Researcher: The target is a DUF1508 domain-containing protein from Bradyrhizobium: MLLHNPLLHQFPTFEIILRPKGRRWRWRVCSTNGTIVMQGSRSTRNAARYDAHSALFLLLLSTTSSGWPRR

The starting antibody Fv is: VH: QVQLPESGPRLVKPSETLSLTCSVSGESISSSYDEWTWIRQHPGKGLEWIGNISSDGDTYYSPSLKTRLTISIDTSKNQFYLRLNSATAADTAVYYCARQPFNKRNDFFFPTGMEVWGQGTTVTVSS VL: DIVMTQSPLSLPVTPGEPASISCRSSQSLLLGGILNFLDWYLQKPGQSPQLLIYLASFRASGVPDRFSGSGSGTYFTLKISRVEAEDVGVYYCMQFLQPPYTFGQGTKVEIK

The two are predicted to dock like this:
Amino acid sequence: MLLHNPLLHQFPTFEIILRPKGRRWRWRVCSTNGTIVMQGSRSTRNAARYDAHSALFLLLLSTTSSGWPRR
Amino acid sequence: QVQLPESGPRLVKPSETLSLTCSVSGESISSSYDEWTWIRQHPGKGLEWIGNISSDGDTYYSPSLKTRLTISIDTSKNQFYLRLNSATAADTAVYYCARQPFNKRNDFFFPTGMEVWGQGTTVTVSS
Amino acid sequence: DIVMTQSPLSLPVTPGEPASISCRSSQSLLLGGILNFLDWYLQKPGQSPQLLIYLASFRASGVPDRFSGSGSGTYFTLKISRVEAEDVGVYYCMQFLQPPYTFGQGTKVEIK
């Protein structure tokens, strides 16, 4: 079990929001006050939760070790 | 491709409700992760964000307008709407709708800015 | 509310020369140490706004290479390497970090 990414405590608070939408689960990584930073969907709640945490983790790695991906 | 014509009454009397429609063509409102936005521009002035609606109905409102403001979506008509109650002369403006896409990268969707705008519709609130 | 302040408010230019517009925010727009939630828009005379730059430095689809964005935190710059006549209009920066999303007051770019 990863205890936590220590760099997460040095950044603004992120929120993960999961909501069922029909047969899928929408996930969002939001800034404080609700700006959508990343989103997606998966067929199960657990998969959506995993994606949301993975997306946030990759964002933090990008900000500490590599630049934001270009288009 | 994607087009966002605004429509609605051009003249609104004070205390009445300002109601506008944004008709989306070239893309289905219900099948996207996009954010659908209302922006206005007062005469001779800059741009003011009014609010957003997500395709699933979640809304985000400007605090200064929140108590008078409703943004809604009708996926069957591929339209979203602005309703601003108790209009005053301060609500006179050109009103734009806009689309903020979220682009797929791997399995994640990332925002751009408001890439598509309607042509704008002028609403005058006059006593 | 995050206040966005642009400079200059009026910018006369000669075609072929570079131009630069700055935008300052009352709070940092930097999220996660590298993402700056700052867009640039151009409103040409009689037209709707059009997106030029998103997330401080990424050009929108179809925007010519002469436009570039830079900056981080509270200070941002839009540059036009060689101004063309079609570049006239009002340029706006906008923060998209937190509601209410707010625009700068605009920079009017005009020939001469």

Modeller: Every structure and every effect on binding here comes from computation, not experiment.

Researcher: With each chain numbered sequentially, is heavy-chain p.Arg105Val + light-chain p.Ser61Tyr predicted to bind better than this starting template?

Modeller: No, predicted worse. Arg105 has no steady partner, and Ser61 only grazes target Arg71. The mutant cannot be placed reliably on the target, so contacts do not explain the drop.

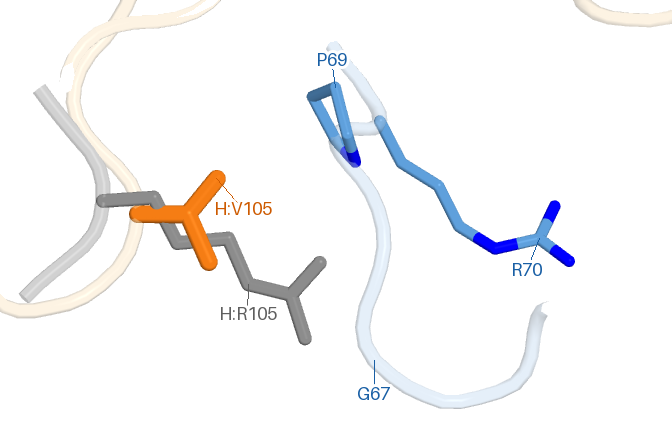
Heavy-chain p.Arg105Val near target Gly67, Pro69 and Arg70, with the old side chain gray, the new orange and the target blue. The close-ups each come from a single predicted structure, whose polar contacts are dashed; the text goes by what most predictions agree on, which may be fewer bonds.

Researcher: Rate heavy-chain p.Ser54Gln + light-chain p.Ile34Leu as positive, negative or null for affinity.

Modeller: Negative, by prediction. Ser54 hydrogen-bonds to target Arg28, and Ile34 rests against target Thr63. A longer glutamine or differently branched leucine may fit poorly, but the mutant's pose is uncertain.

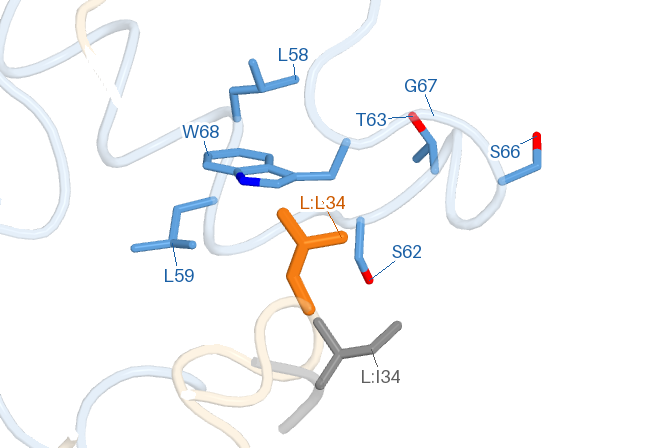
Light-chain p.Ile34Leu near target Leu59, Thr63 and Trp68.

Researcher: Weaker or stronger with heavy-chain p.Phe102Trp + light-chain p.Gly32Val?

Modeller: Predicted weaker. Phe102 lies against target Ile36 and Gln39, while Gly32 brushes target Phe11, Pro12 and Phe14. Both mutations add bulk and could crowd the interface, though no dependable structure shows it.

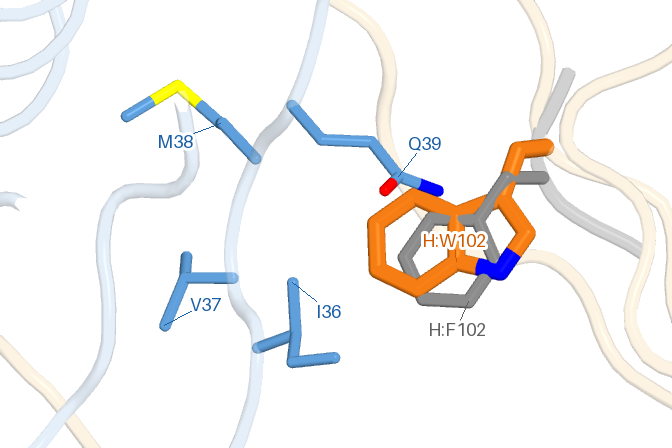
Heavy-chain p.Phe102Trp beside target Ile36 through Gln39.

Researcher: Up, down or flat for heavy-chain p.Asp56Trp + light-chain p.Gly33Ala + light-chain p.Phe37Tyr?

Modeller: Computed binding goes down. Asp56 forms salt bridges with target Lys21 and Arg26, Gly33 skims target Phe11, and Phe37 covers target Thr35 and Val37. The new contacts are unresolved, but tryptophan cannot form salt bridges, making the lost charge a plausible cost.

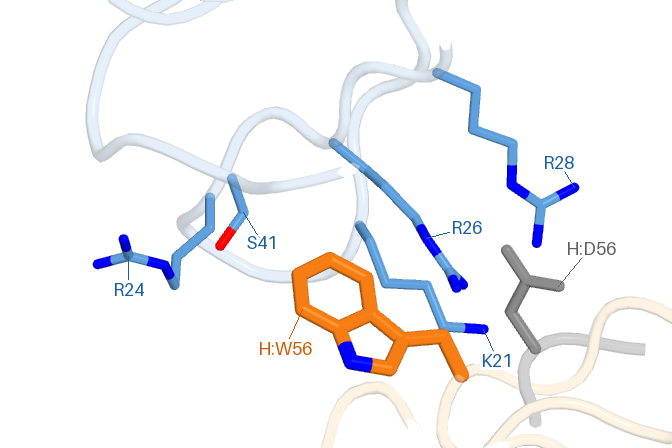
Heavy-chain p.Asp56Trp near target Lys21, Arg26 and Arg28.

Researcher: Is heavy-chain p.Tyr33Gly + light-chain p.Phe96Asn expected to be the better binder?

Modeller: No, predicted worse. Tyr33 lies over target Gln39 and Gly40 and hydrogen-bonds to target Ser41, while Phe96 leans on target Thr35. Both also make backbone hydrogen bonds. Removing two rings probably sacrifices packing, although the mutant has no trustworthy pose.

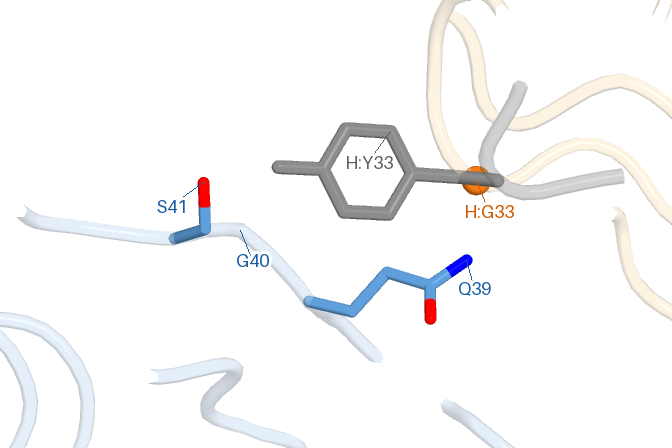
Heavy-chain p.Tyr33Gly beside target Gln39, Gly40 and Ser41.

Researcher: How does heavy-chain p.Ser54Ala + light-chain p.Ile34Pro + light-chain p.Phe96Tyr rate for affinity?

Modeller: Negative, as modelled. Alanine lacks the hydroxyl that bonds to target Arg28, proline constrains the loop beside target Thr63, and tyrosine adds a hydroxyl to the ring by target Thr35. With the new arrangement unclear, any could be responsible.

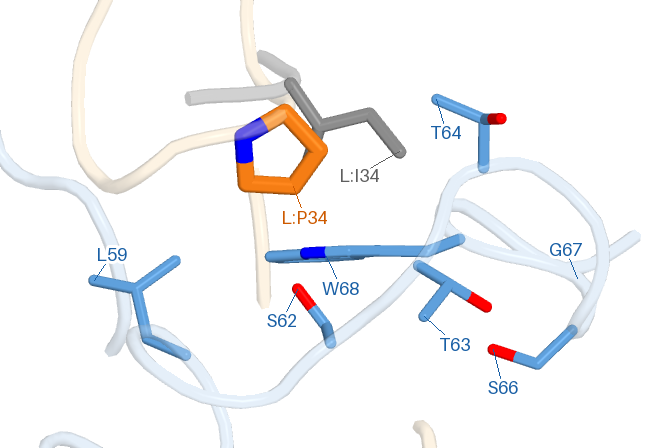
Light-chain p.Ile34Pro near target Ser62, Thr63 and Trp68.

Researcher: Weaker or stronger with heavy-chain p.Asp56Asn + p.Phe102Trp + p.Arg105Lys?

Modeller: Predicted weaker, so the starting design remains the template. Asparagine removes the charge paired with target Lys21 and Arg26, tryptophan enlarges the ring against target Ile36 and Gln39, and lysine replaces an arginine with no steady contact. No reliable pose emerges. Losing Asp56 and introducing Trp102 each accompany a second decline, but neither is tested alone.

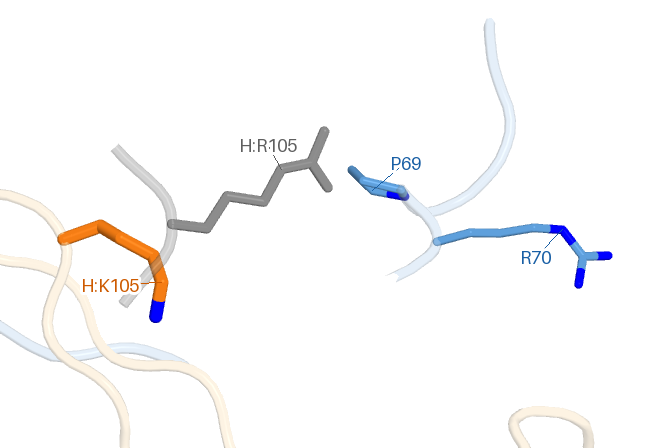
Heavy-chain p.Arg105Lys, overlaid on the template's pose, near target Pro69 and Arg70.

Researcher: Up, down or flat for heavy-chain p.Tyr33Phe + heavy-chain p.Ser55Asp + light-chain p.Tyr101His?

Modeller: Predicted binding goes far up, and this becomes the template. Ser55 has no steady partner, whereas Asp55 forms salt bridges with target Lys21, Arg26 and Arg28. Phe33 gives up the hydrogen bonds to target Ser41, keeps target Gln39 and Gly40, and adds packing against target Arg26. His101 preserves the hydrogen bond to target Thr35.

The pose also shifts: heavy-chain Asp56 trades target Lys21 for Arg28, which heavy-chain Glu35 releases. Another carboxylate facing this basic patch is the likeliest benefit, though the three mutations are not separated.

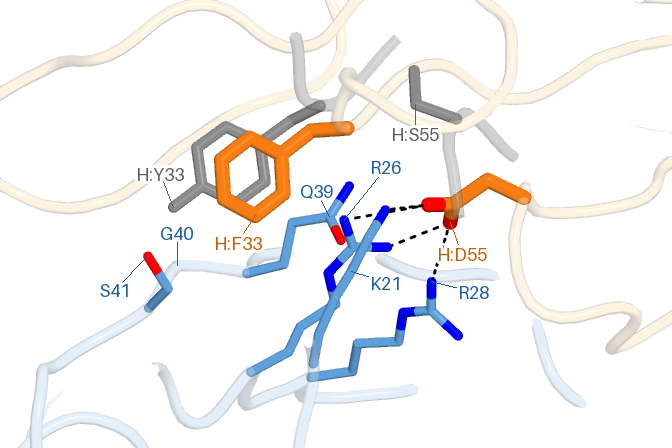
Heavy-chain p.Tyr33Phe + p.Ser55Asp with target Lys21, Arg26, Arg28 and Gln39.

Researcher: Is heavy-chain p.Phe33Gln + heavy-chain p.Phe110Trp + light-chain p.Gly33Thr predicted to bind better?

Modeller: No, predicted worse. In a shifted pose, Trp110 reaches beyond target Met38 to Trp68 and Pro69, and light-chain Thr33 bonds to the backbone of target Ser62. Heavy-chain Gln33 keeps its backbone hydrogen bond but loses the ring's packing against target Arg26, Gln39 and Gly40. That loss may outweigh the additions.

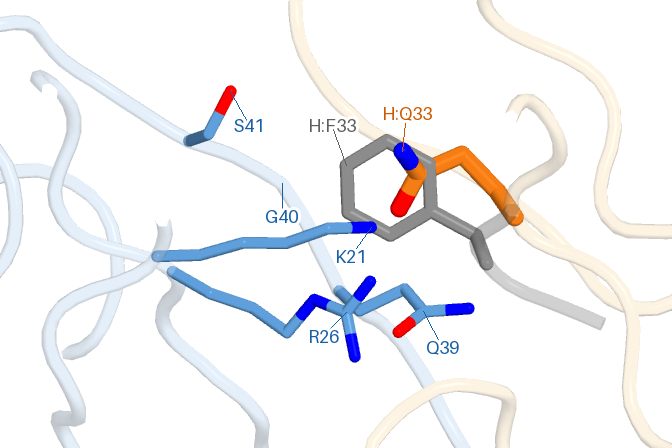
Heavy-chain p.Phe33Gln beside target Arg26, Gln39 and Gly40.

Researcher: Positive, negative or null for heavy-chain p.Tyr60Ile + light-chain p.Ser28Tyr?

Modeller: Positive for predicted affinity, and both join the template. Ile60 retains the contact with target Gly34 and adds Thr35. Tyr28 reaches target Pro6 and Phe11, where serine has no lasting contact, and light-chain Ile34 and Leu35 pick up target Trp68. Covering more nonpolar surface probably helps, with either mutation possibly contributing.

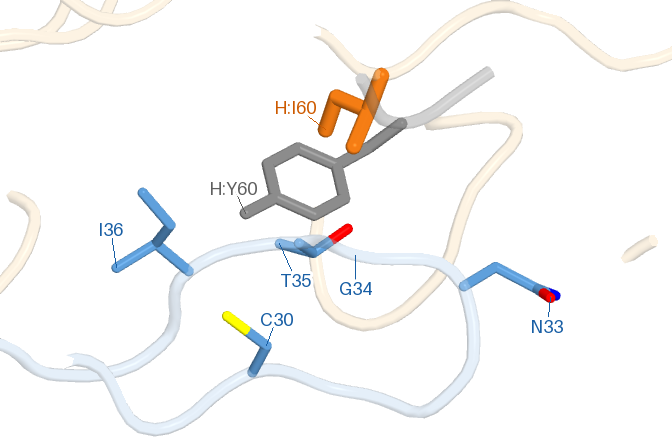
Heavy-chain p.Tyr60Ile near target Gly34, Thr35 and Ile36.

Researcher: Weaker or stronger with heavy-chain p.Asp55Ser + heavy-chain p.Phe110Ser + light-chain p.Tyr28Gln?

Modeller: Far weaker, by prediction. Ser55 loses the salt bridges to target Lys21 and Arg26. Phe110 sits against target Met38, Trp68 and Pro69, but serine only skims target Val37 and Met38. Gln28 lets go of target Pro6 and Phe11. Stripping charge pairing and two aromatic contacts together probably accounts for the size of the fall.

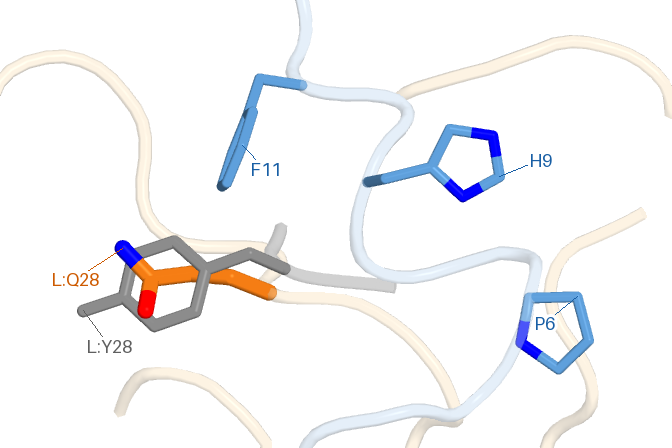
Light-chain p.Tyr28Gln near target Pro6, His9 and Phe11.

Researcher: Up, down or flat for heavy-chain p.Phe108Ser + light-chain p.Gly32Pro?

Modeller: Modelled binding goes down. Phe108 spans target Trp27 and Met38 on the strands and Asp51 and Ala55 on a helix; serine reaches only Trp27. Pro32 loses glycine's backbone hydrogen bonds to target Leu59 and Trp68, consistent with proline's restricted geometry and missing amide hydrogen. Either loss could matter.

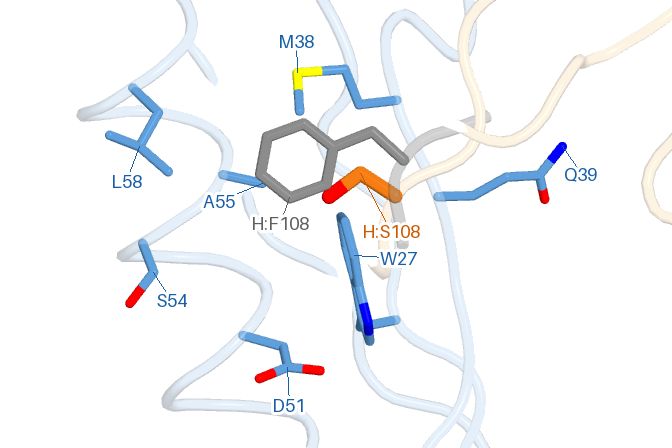
Heavy-chain p.Phe108Ser among target Trp27, Met38, Asp51 and Ala55.

Researcher: Is heavy-chain p.Phe33Tyr + light-chain p.Tyr28Ser + light-chain p.Leu97Val expected to bind better?

Modeller: No, predicted worse. Tyr33 keeps the ring's packing and regains a hydrogen bond to target Ser41. However, Ser28 loses target Pro6 and Phe11, and the shorter Val97 loses target Pro12 while keeping its backbone bond to target Ser31. Reduced contact with that nonpolar stretch is the likelier cause.

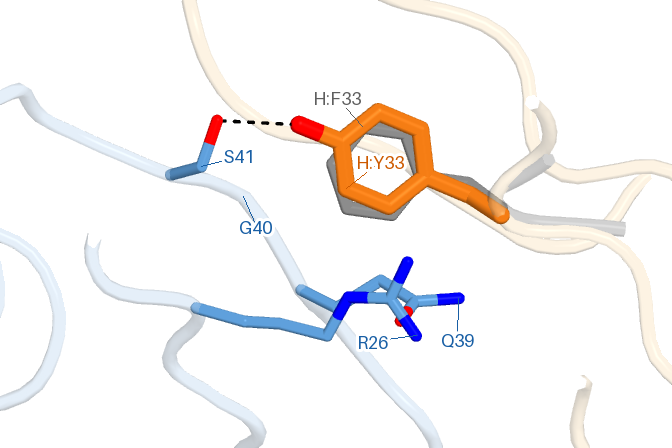
Heavy-chain p.Phe33Tyr beside target Arg26, Gln39, Gly40 and Ser41.

Researcher: Rate heavy-chain p.Phe33Tyr + light-chain p.Phe37Tyr for affinity.

Modeller: Null, as predicted, so the template stays. Tyr33 bonds to target Ser41 but no longer rests on target Arg26. Tyr37 stays against target Val37 and adds a hydrogen bond to its backbone. These bonds may only repay the cost of taking the hydroxyls out of water.

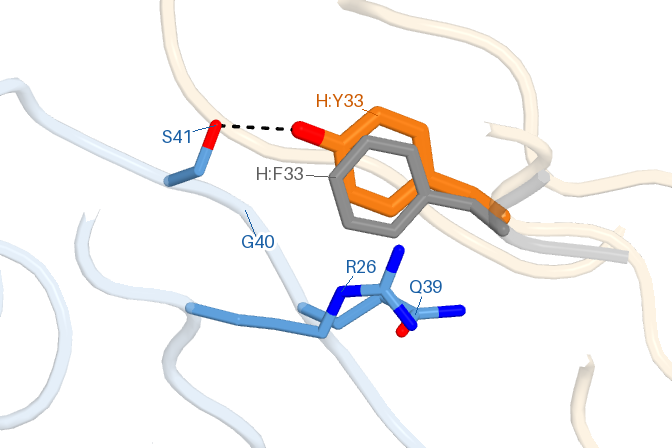
Heavy-chain p.Phe33Tyr with target Arg26 and Gln39 through Ser41.

Researcher: Weaker or stronger with light-chain p.Leu97Ser + p.Pro99Gln?

Modeller: Predicted weaker. Ser97 keeps the backbone bond to target Ser31 but loses target Pro12. Gln99 gains a hydrogen bond to the backbone of target Asn33 while giving up proline's contact with target Thr35. Light-chain Gly32 also loses its bond to target Leu59. Both mutants that shorten Leu97 fare worse, suggesting that its reach matters, though neither isolates it.

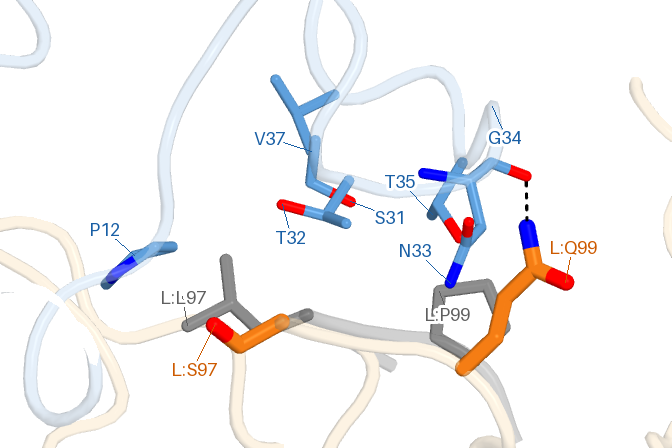
Light-chain p.Leu97Ser + p.Pro99Gln near target Pro12, Ser31, Asn33 and Thr35.

Researcher: Up, down or flat for light-chain p.Gln98Leu + p.Pro99Ser?

Modeller: Predicted binding goes up, and both enter the template. Leu98 meets target Pro12 as glutamine does, but with a nonpolar side chain that should suit it better. Ser99 stays against target Asn33 and makes backbone hydrogen bonds to it and to target Thr35. Replacing proline frees a backbone amide, yet the Gln99 mutant has that too, so the gain may depend on serine's small size, on Leu98 or on keeping Leu97.

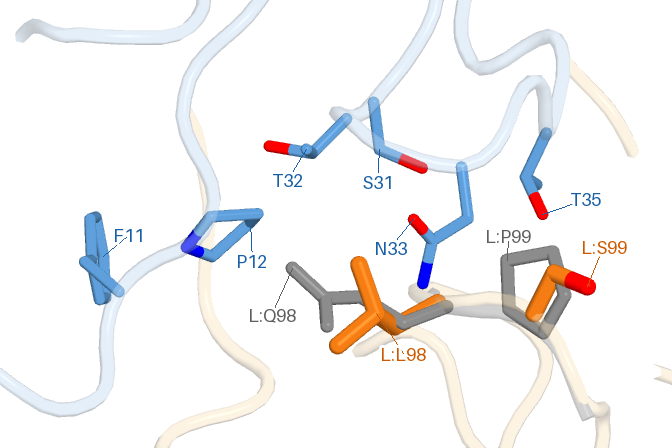
Light-chain p.Gln98Leu + p.Pro99Ser near target Pro12, Asn33 and Thr35.

Researcher: Which design is best overall?

Modeller: This last template, predicted to bind far better than the start. It carries heavy-chain p.Tyr33Phe + p.Ser55Asp + p.Tyr60Ile and light-chain p.Ser28Tyr + p.Gln98Leu + p.Pro99Ser + p.Tyr101His.

Its sequence is: VH: QVQLPESGPRLVKPSETLSLTCSVSGESISSSFDEWTWIRQHPGKGLEWIGNISDDGDTIYSPSLKTRLTISIDTSKNQFYLRLNSATAADTAVYYCARQPFNKRNDFFFPTGMEVWGQGTTVTVSS VL: DIVMTQSPLSLPVTPGEPASISCRSSQYLLLGGILNFLDWYLQKPGQSPQLLIYLASFRASGVPDRFSGSGSGTYFTLKISRVEAEDVGVYYCMQFLLSPHTFGQGTKVEIK

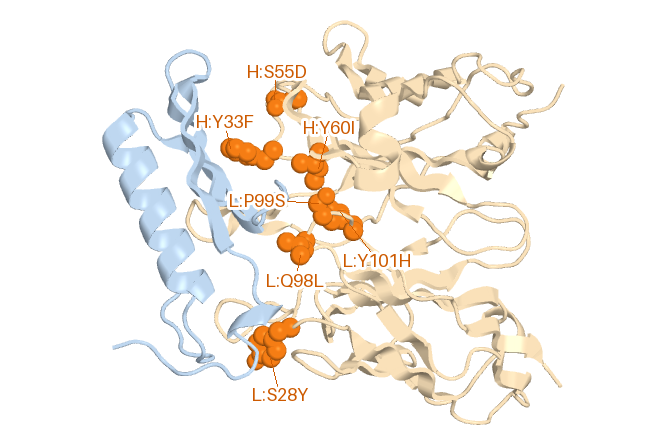
The final complex, with the target pale blue, the binder pale orange and side chains that differ from the start as orange spheres.

Researcher: What does this target want from a binder?

Modeller: The mutations come in groups, so each preference is an inference. On the heavy chain, the predictions favor aspartates at 55, 56 and 58, facing target Arg19, Lys21, Arg26 and Arg28. They favor aromatic rings at 33, 102, 109 and 110 along target Ile36 to Gly40, with Phe108 bridging to the target helix and Ile60 beside target Gly34.

On the light chain, they favor Tyr28 and leucines at 31, 97 and 98 over target Phe11, Pro12 and Phe14. Glycine at 32 suits backbone bonding to target Leu59, while Ser99 and His101 supply hydrogen bonds to the target loop around Asn33 and Thr35.

They disfavor neutralizing the acidic cluster, swapping interface rings for small or polar residues and shortening light-chain Leu97, and possibly enlarging heavy-chain Phe102 or light-chain Gly32. Adding hydroxyls to rings that already fit brings no predicted gain, even when they form new hydrogen bonds.